Q: The target is a DUF1667 domain-containing protein from Bacillota: MQERYITCILCPQGCNLKVQIDDGKIVSVKNNGCEKGPGYANDEVFHPTRVLTTTVRIRKAKLPLLPVRTKRPIPKGKIFEAMKVLAGIEVEAPVTVGQVIYSNILDTGVDVVATRDMN

The starting minibinder is: GDYYEEFENMNEKEKEKFLDRMEKFLDENPEEFEKMDIEELQEFFVEIAADFAGNEKIFERFIKLIKKFAEKFGDDEDIMEIIMIMMMDIERAR

Computed backbone of the complex, before any changes:
């Protein structure tokens, strides 16, 4: 039996869910402060997603790296593959915050955007 | 967010001292890192990597801090993922 603690972000309370997993199945979810907690725990255990926050290379700028992030979470299993895609690109200044740096990364439907202005 | 805003406004000497204080805080209070907001930490480190690419002394201090973080939290898959991303960002700066 595995035990995991997962911080639920679906409600303002930020509940620290206690999740017990046996034989690849969730057998209990505790400490949820809202009714959405158990469903969140299931998604986190079986379909984890993460916002990727990283950099890309940028030319003609004050700094050689531009901070970027995925606009929404992407599947956790695609994080390092996304890093490889982003390692192969270079953009040119100026860049504005929110500007799409890479569209639909790895067919996730999620764009990668700049998190700061870069001149 | 608040960590980066303060850090961005520091000159390089102040940034070196800030990283020294962070390292000392980690050494003296390892339990406090278990309580840290992982997303804020990731944003902070990415902005440092972006600001300090090309400043070897600051990057060396940043790398030392990341290694200590990895030593203390190496069993946490989410934290190690963030650390691996930061190390790849550092290589990208070189």
């Amino acid at each position: 039996m595995q035990e995991r603690y997962i911080t639920c972000i679906l409600c303002p309370q930020g509940c620290n869910l206690k999740v017990q997993i046996d034989d690849g199945k969730i057998v209990s979810v505790k400490n949820n402060g809202c009714e959405k907690g158990p469903g969140y725990a299931n998604d986190e255990v079986f379909h984890p997603t993460r916002v990727l926050t990283t950099t890309v290379r940028i030319r003609k700028a004050k700094l050689p790296l531009l901070p970027v992030r995925t606009k929404r979470p992407i599947p956790k299993g695609k994080i390092f593959e996304a890093m490889k895609v982003l390692a192969g690109i270079e953009v040119e200044a100026p860049v504005t915050v929110g500007q799409v740096i890479y569209s639909n990364i790895l067919d996730t439907g999620v764009d990668v955007v700049a998190t700061r202005d870069m001149n | 967010g608040d960590y980066y805003e303060e850090f961005e406004n520091m000159n390089e000497k102040e940034k070196e001292k800030f990283l020294d204080r962070m390292e000392k805080f980690l050494d003296e209070n390892p339990e406090e890192f278990e309580k840290m907001d992982i997303e804020e930490l990731q944003e902070f480190f990415v902005e440092i990597a972006a600001d300090f690419a090309g400043n070897e002394k600051i990057f060396e201090r940043f790398i030392k801090l990341i290694k200590k973080f990895a030593e203390k939290f190496g069993d946490d898959e989410d934290i190690m993922e963030i650390i691996m991303i930061m190390m790849m960002d550092i290589e990208r700066a070189r």

All structures and binding outcomes here are predictions, with no experiments behind them.

What does R to M at position 92 of the binder do?

A: It is predicted to weaken binding sharply. R92 hydrogen-bonds to the target's T54 and the backbone of T55 and M83, while lying against T55, V56, L65 and A87. Methionine's side chain cannot donate hydrogen bonds, which may be why this mutant has no reliable placement.

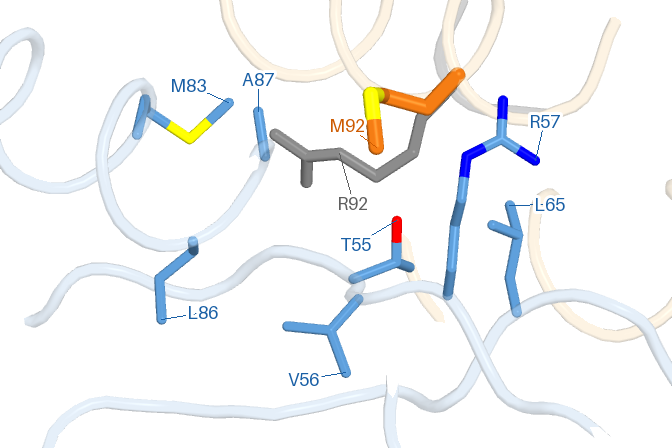
R to M at position 92, with the old side chain gray, the new one orange, and target residues including T55 and M83 blue. In every panel, a dashed line is a polar contact in that particular model; the discussion ignores those that don't recur across predictions.

Q: What about Y to L at position 4 with A to S at position 93?

A: The prediction is essentially unchanged, so neither is kept. L4 reaches the target's R116, where tyrosine had no steady contact, and S93 touches target L65 as alanine did. The binder's E47 loses contact with target P67.

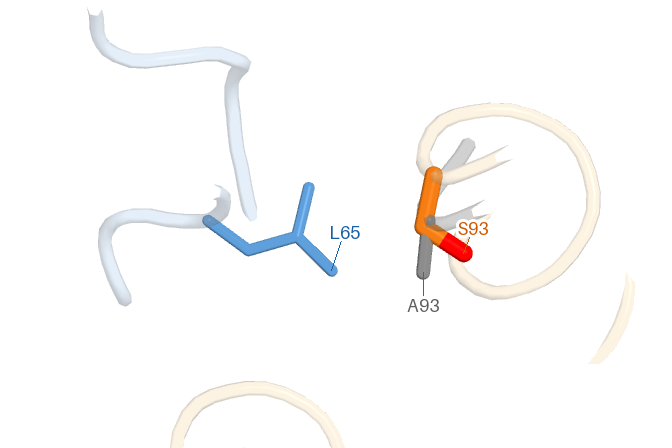
A to S at position 93, beside target L65.

Q: And E to R at position 81 with D to N at position 89?

A: The modelled interaction gets weaker. E81 rested on the target's F80, whereas arginine meets I79 and brings positive charge near K76. N89 preserves aspartate's hydrogen bonds to target T54 and T55. Repulsion is a plausible cause, though the substitutions cannot be separated.

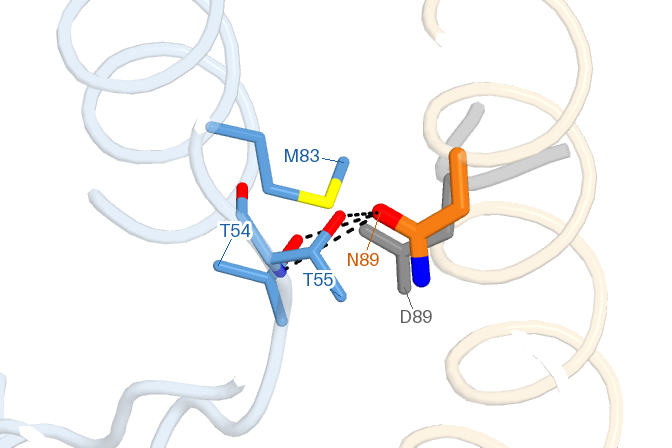
D to N at position 89, with target T54, T55 and M83.

Q: How does E to W at position 47 fare alongside R to Q at position 92?

A: It comes out far behind in the prediction, without a dependable bound arrangement. Tryptophan cannot form E47's salt bridge to target R116, and glutamine lacks arginine's reach and charge near target T54 and T55. Either loss could matter.

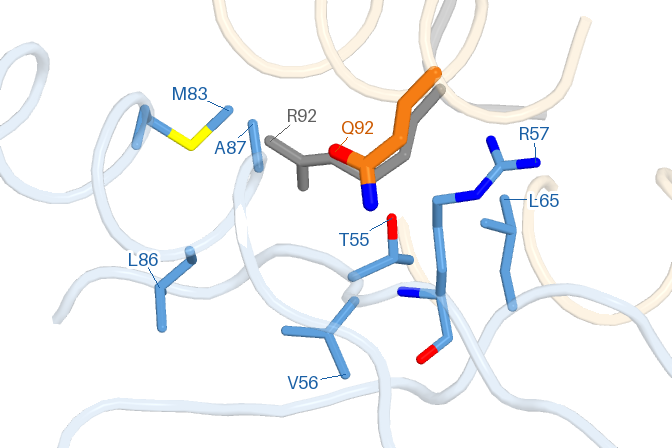
R to Q at position 92, near target T55, L65 and M83.

Q: And R to N at position 92 alone?

A: Predicted binding is much weaker, and the binder's placement is again uncertain. Asparagine can donate hydrogen bonds but is short and neutral, suggesting that polarity alone cannot replace arginine here.

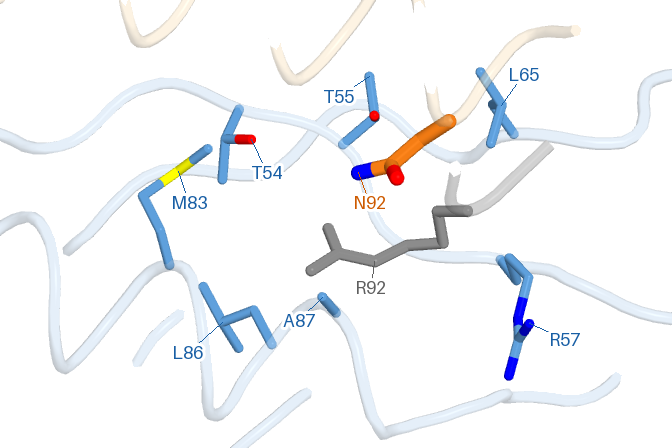
R to N at position 92, with target T54, T55 and M83.

Q: What about A to M at position 50, E to P at position 81 and A to I at position 93?

A: Together they are predicted to weaken binding. M50 adds target L63 to alanine's contacts with L65 and P67, while P81 and I93 still touch target F80 and L65, respectively. However, the binder's V46 comes away from target T53, T54 and P67. Added bulk, or proline within a helix, may disturb the fit.

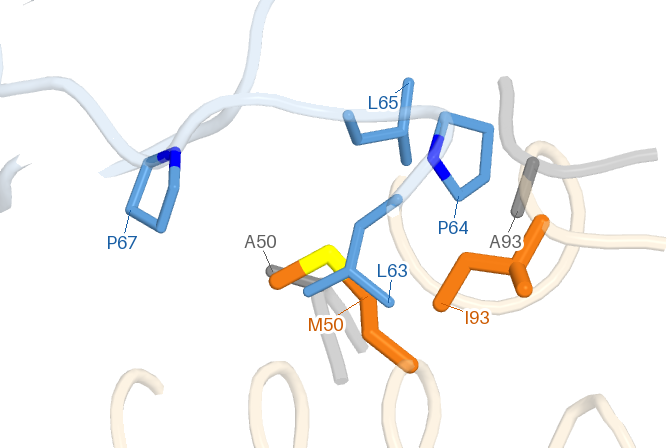
A to M at position 50 and A to I at position 93, with target L63, P64, L65 and P67.

Q: What happens with R to K at position 92?

A: The modelled interaction gets stronger, making this the best design so far. Lysine keeps the hydrogen bonds to target T54 and the T55 backbone, loses the bond to M83 and gains a backbone hydrogen bond with R57. The binder's Y4 also meets target R116. Given the neutral replacements, this site appears to prefer a long, positively charged donor.

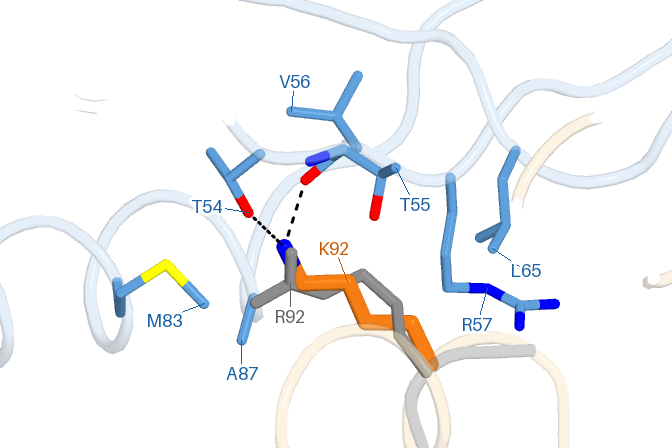
R to K at position 92, among target T54, T55, R57 and A87.

Q: With K92 carried forward, what about A to R at position 50 and D to S at position 89?

A: This mutant comes out behind in the prediction. Alanine touched target P67; arginine also reaches L63 and M118, but sits near the like-charged R116, which loses its salt bridge to the binder's D51. S89 still hydrogen-bonds to target T54 and T55 but misses the T55 backbone. Both changes may contribute.

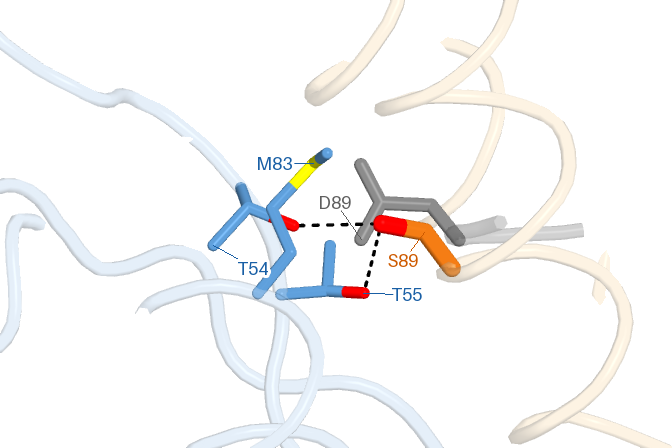
D to S at position 89, with target T54, T55 and M83.

Q: And Y to F at position 4, Q to V at position 42 and K to S at position 92?

A: They are predicted to weaken binding greatly, leaving no trustworthy complex. Y4 and Q42 touched target R116 and T53, respectively. Losing lysine's reach toward target T55 fits the earlier pattern, although serine is not tested alone.

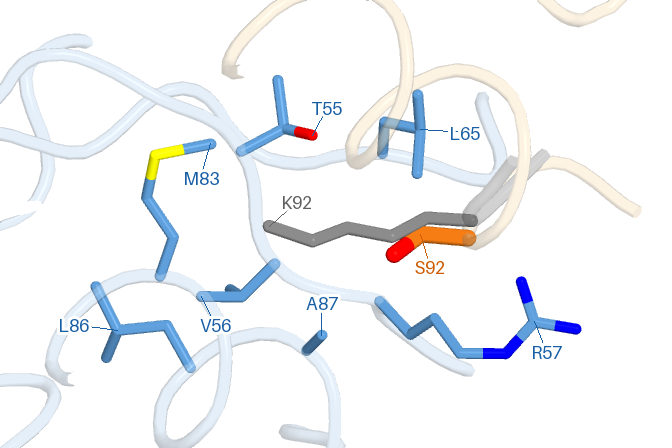
K to S at position 92, near target T55, R57 and A87.

Q: What about I to P at position 38 with F to I at position 69?

A: The pair comes out ahead in the prediction and joins K92 in the best design so far. Neither position steadily touches the target before or after, and the binder's I85 loses contact with target I79. The contacts do not explain the gain.

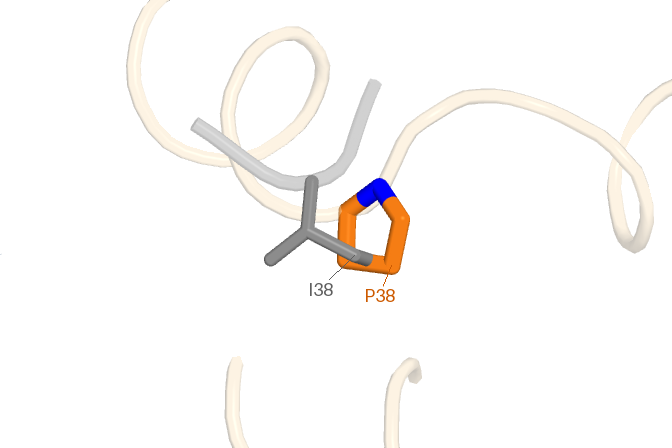
I to P at position 38, with no target residue near enough to draw.

Q: How about A to M at position 50 with D to E at position 51?

A: The modelled interaction weakens. Methionine spreads from target P67 onto L63, L65 and R116, but E51 only grazes target L63 and lacks D51's salt bridge to R116. The binder's A53 also leaves target P64 and L65. The longer side chains may crowd this patch.

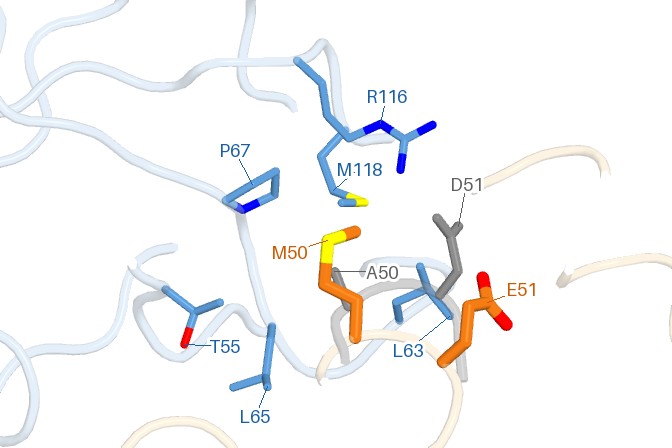
A to M at position 50 and D to E at position 51, with target L63, L65, P67 and R116.

Q: And A to K at position 50, M to V at position 84 and I to Q at position 85?

A: Predicted binding falls steeply, with no reliable docking. M84 and I85 covered the target's hydrophobic F80, with I85 also on M83. Shorter valine and polar glutamine may suit that surface poorly, while K50 could repel target R116.

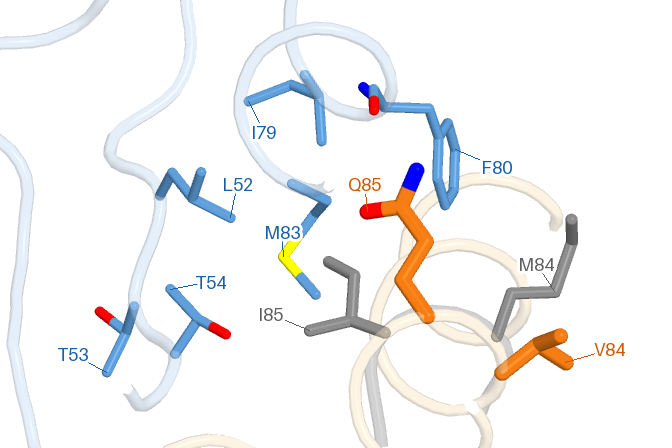
I to Q at position 85 and M to V at position 84, overlaid on the earlier design's pose, with target I79, F80 and M83.

Q: What about Q to N at position 42, A to V at position 50 and A to V at position 93?

A: These are predicted to strengthen binding, and all enter the best design so far. N42 keeps the hydrogen bond to the target's T53 backbone, V50 touches target L65 as well as P67, and V93 stays on L65. The binder's E81 gains a salt bridge to target K76, and K92 shifts a hydrogen bond from target T54 to T55. Modest hydrophobic growth may fit well here, but no single substitution can take the credit.

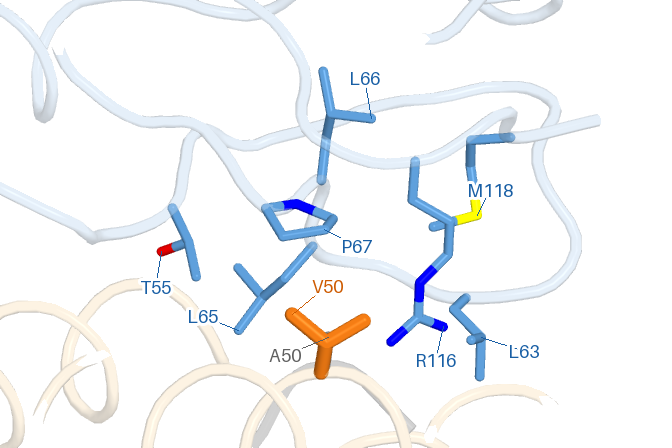
A to V at position 50, near target L65, P67 and R116.

Q: And Y to E at position 4, D to Y at position 51 and D to S at position 89?

A: The modelled interaction gets far weaker. E4 only brushes target R116, where tyrosine rested, and Y51 replaces the salt bridge to R116 with a hydrogen bond and packing. S89 bonds to target T55 but loses T54 and the T55 backbone. The damage may be spread across both regions.

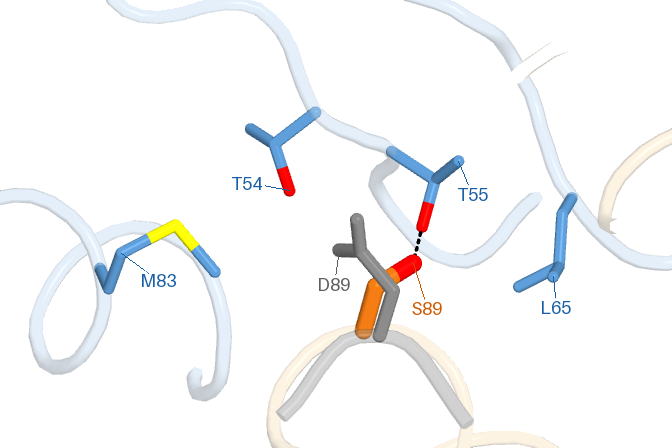
D to S at position 89, with target T54, T55, L65 and M83.

Q: What does N to L at position 42 do?

A: Predicted binding holds about level, and N42 stays. Leucine still lies against target T53 but cannot hydrogen-bond to its backbone, suggesting that this bond is dispensable.

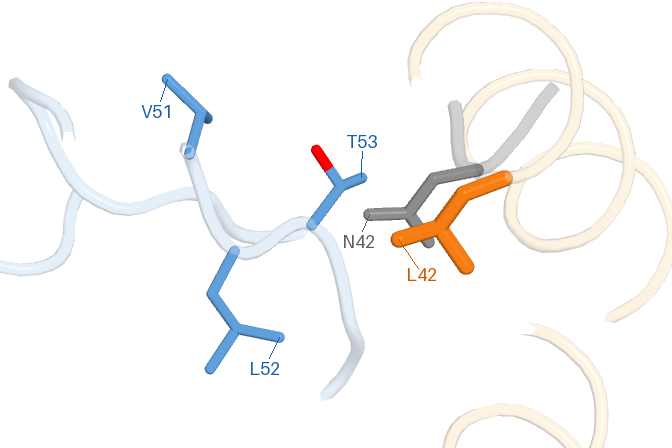
N to L at position 42, beside target V51, L52 and T53.

Q: How about V to S at position 46, E to I at position 47 and D to H at position 89?

A: The mutant comes out far behind in the prediction. S46 keeps target T54 but loses T53 and P67, and I47 gives up the salt bridge to target R116. H89 bonds to target T55 but no longer T54, while the binder's K92 loses its hydrogen bonds to T55. Both packing and polar pairing seem to suffer.

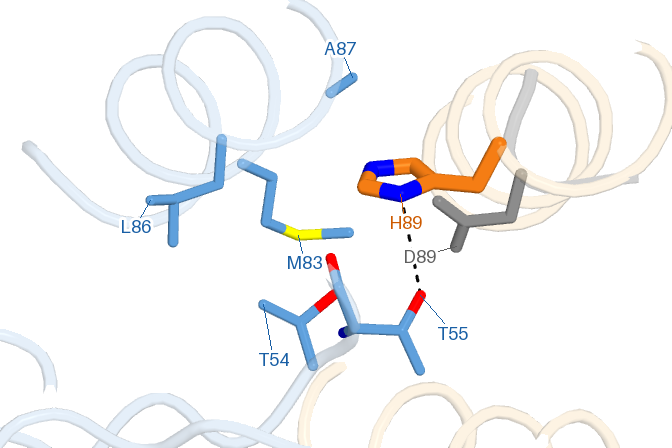
D to H at position 89, with the old binder overlaid on the new pose near target T54, T55, L86 and A87.

Q: And D to W at position 51, E to K at position 81 and M to G at position 88?

A: They are predicted to weaken binding. W51 touches target L63 in place of the salt bridge to R116, K81 faces target K76 with like charge instead of opposite charge, and G88 loses methionine's contact with target M83. Glycine may also loosen the helix.

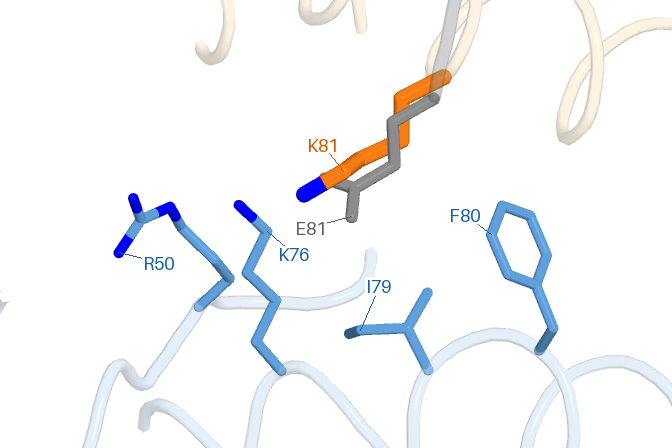
E to K at position 81, near target K76, I79 and F80.

Q: What about Y to L at position 4 with E to M at position 91?

A: The modelled interaction is much the same, so neither is kept. Leucine touches target R116 more lightly than tyrosine, and either residue at position 91 only skims target R57. Both positions look peripheral.

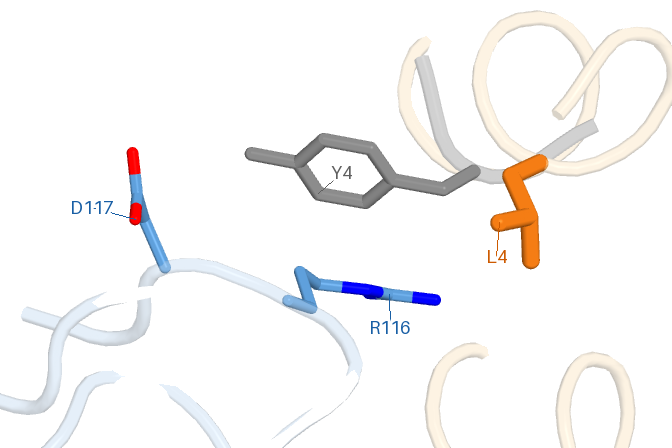
Y to L at position 4, beside target R116 and D117.

Q: And Y to Q at position 4 with E to D at position 77?

A: It roughly ties in the prediction and is not kept. Q4 maintains contact with target R116, while the shorter D77 loses the salt bridge to target K76. That bridge may contribute little.

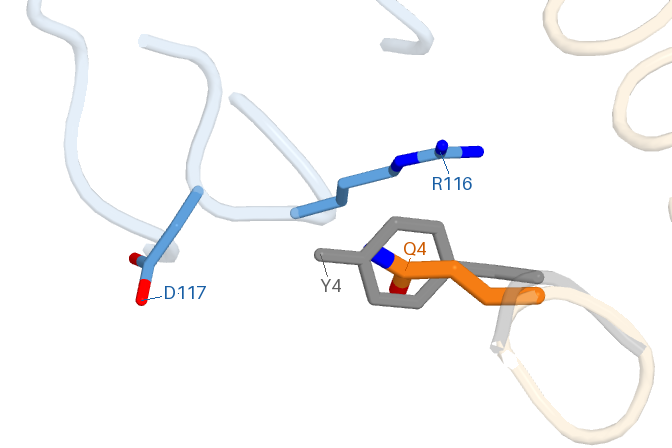
Y to Q at position 4, with target R116 and D117.

Q: Which design is best overall?

A: The one with I to P at position 38, Q to N at position 42, A to V at position 50, F to I at position 69, R to K at position 92 and A to V at position 93. It comes out far ahead of the start in the prediction, with a confidently modelled interface.

Its sequence is: GDYYEEFENMNEKEKEKFLDRMEKFLDENPEEFEKMDPEELNEFFVEIAVDFAGNEKIFERFIKLIKKIAEKFGDDEDIMEIIMIMMMDIEKVR

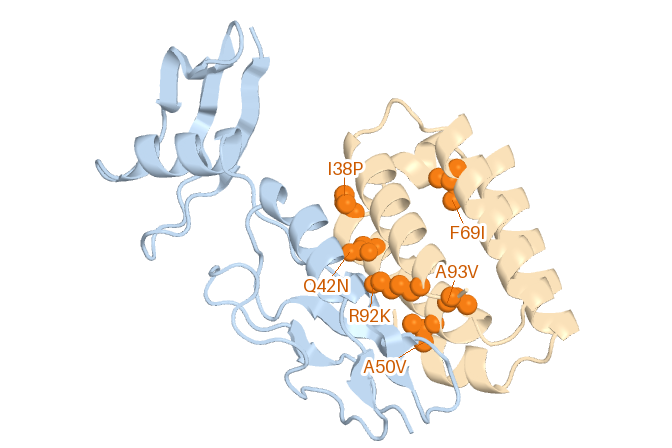
The whole final complex, target pale blue and binder pale orange, with side chains that differ from the start as orange spheres.

Q: What does this target want from a binder?

A: The predictions favor a long, positive donor at binder position 92, preferably lysine, beside D89, together hydrogen-bonding to the target's strand around T54 and T55. They favor compact hydrophobic residues at binder positions 46, 50 and 93 against target T53, T54, L65 and P67, and larger ones at 84, 85 and 88 over target I79, F80 and M83. Acidic residues at binder positions 47 and 51 complement target R116, as E81 does target K76.

They disfavor neutral residues at position 92, long side chains at 50, and positive charge near target K76 or R116, while binder positions 4 and 42 look tolerant. The evidence is clearest for position 92, since most other preferences are inferred from combined substitutions.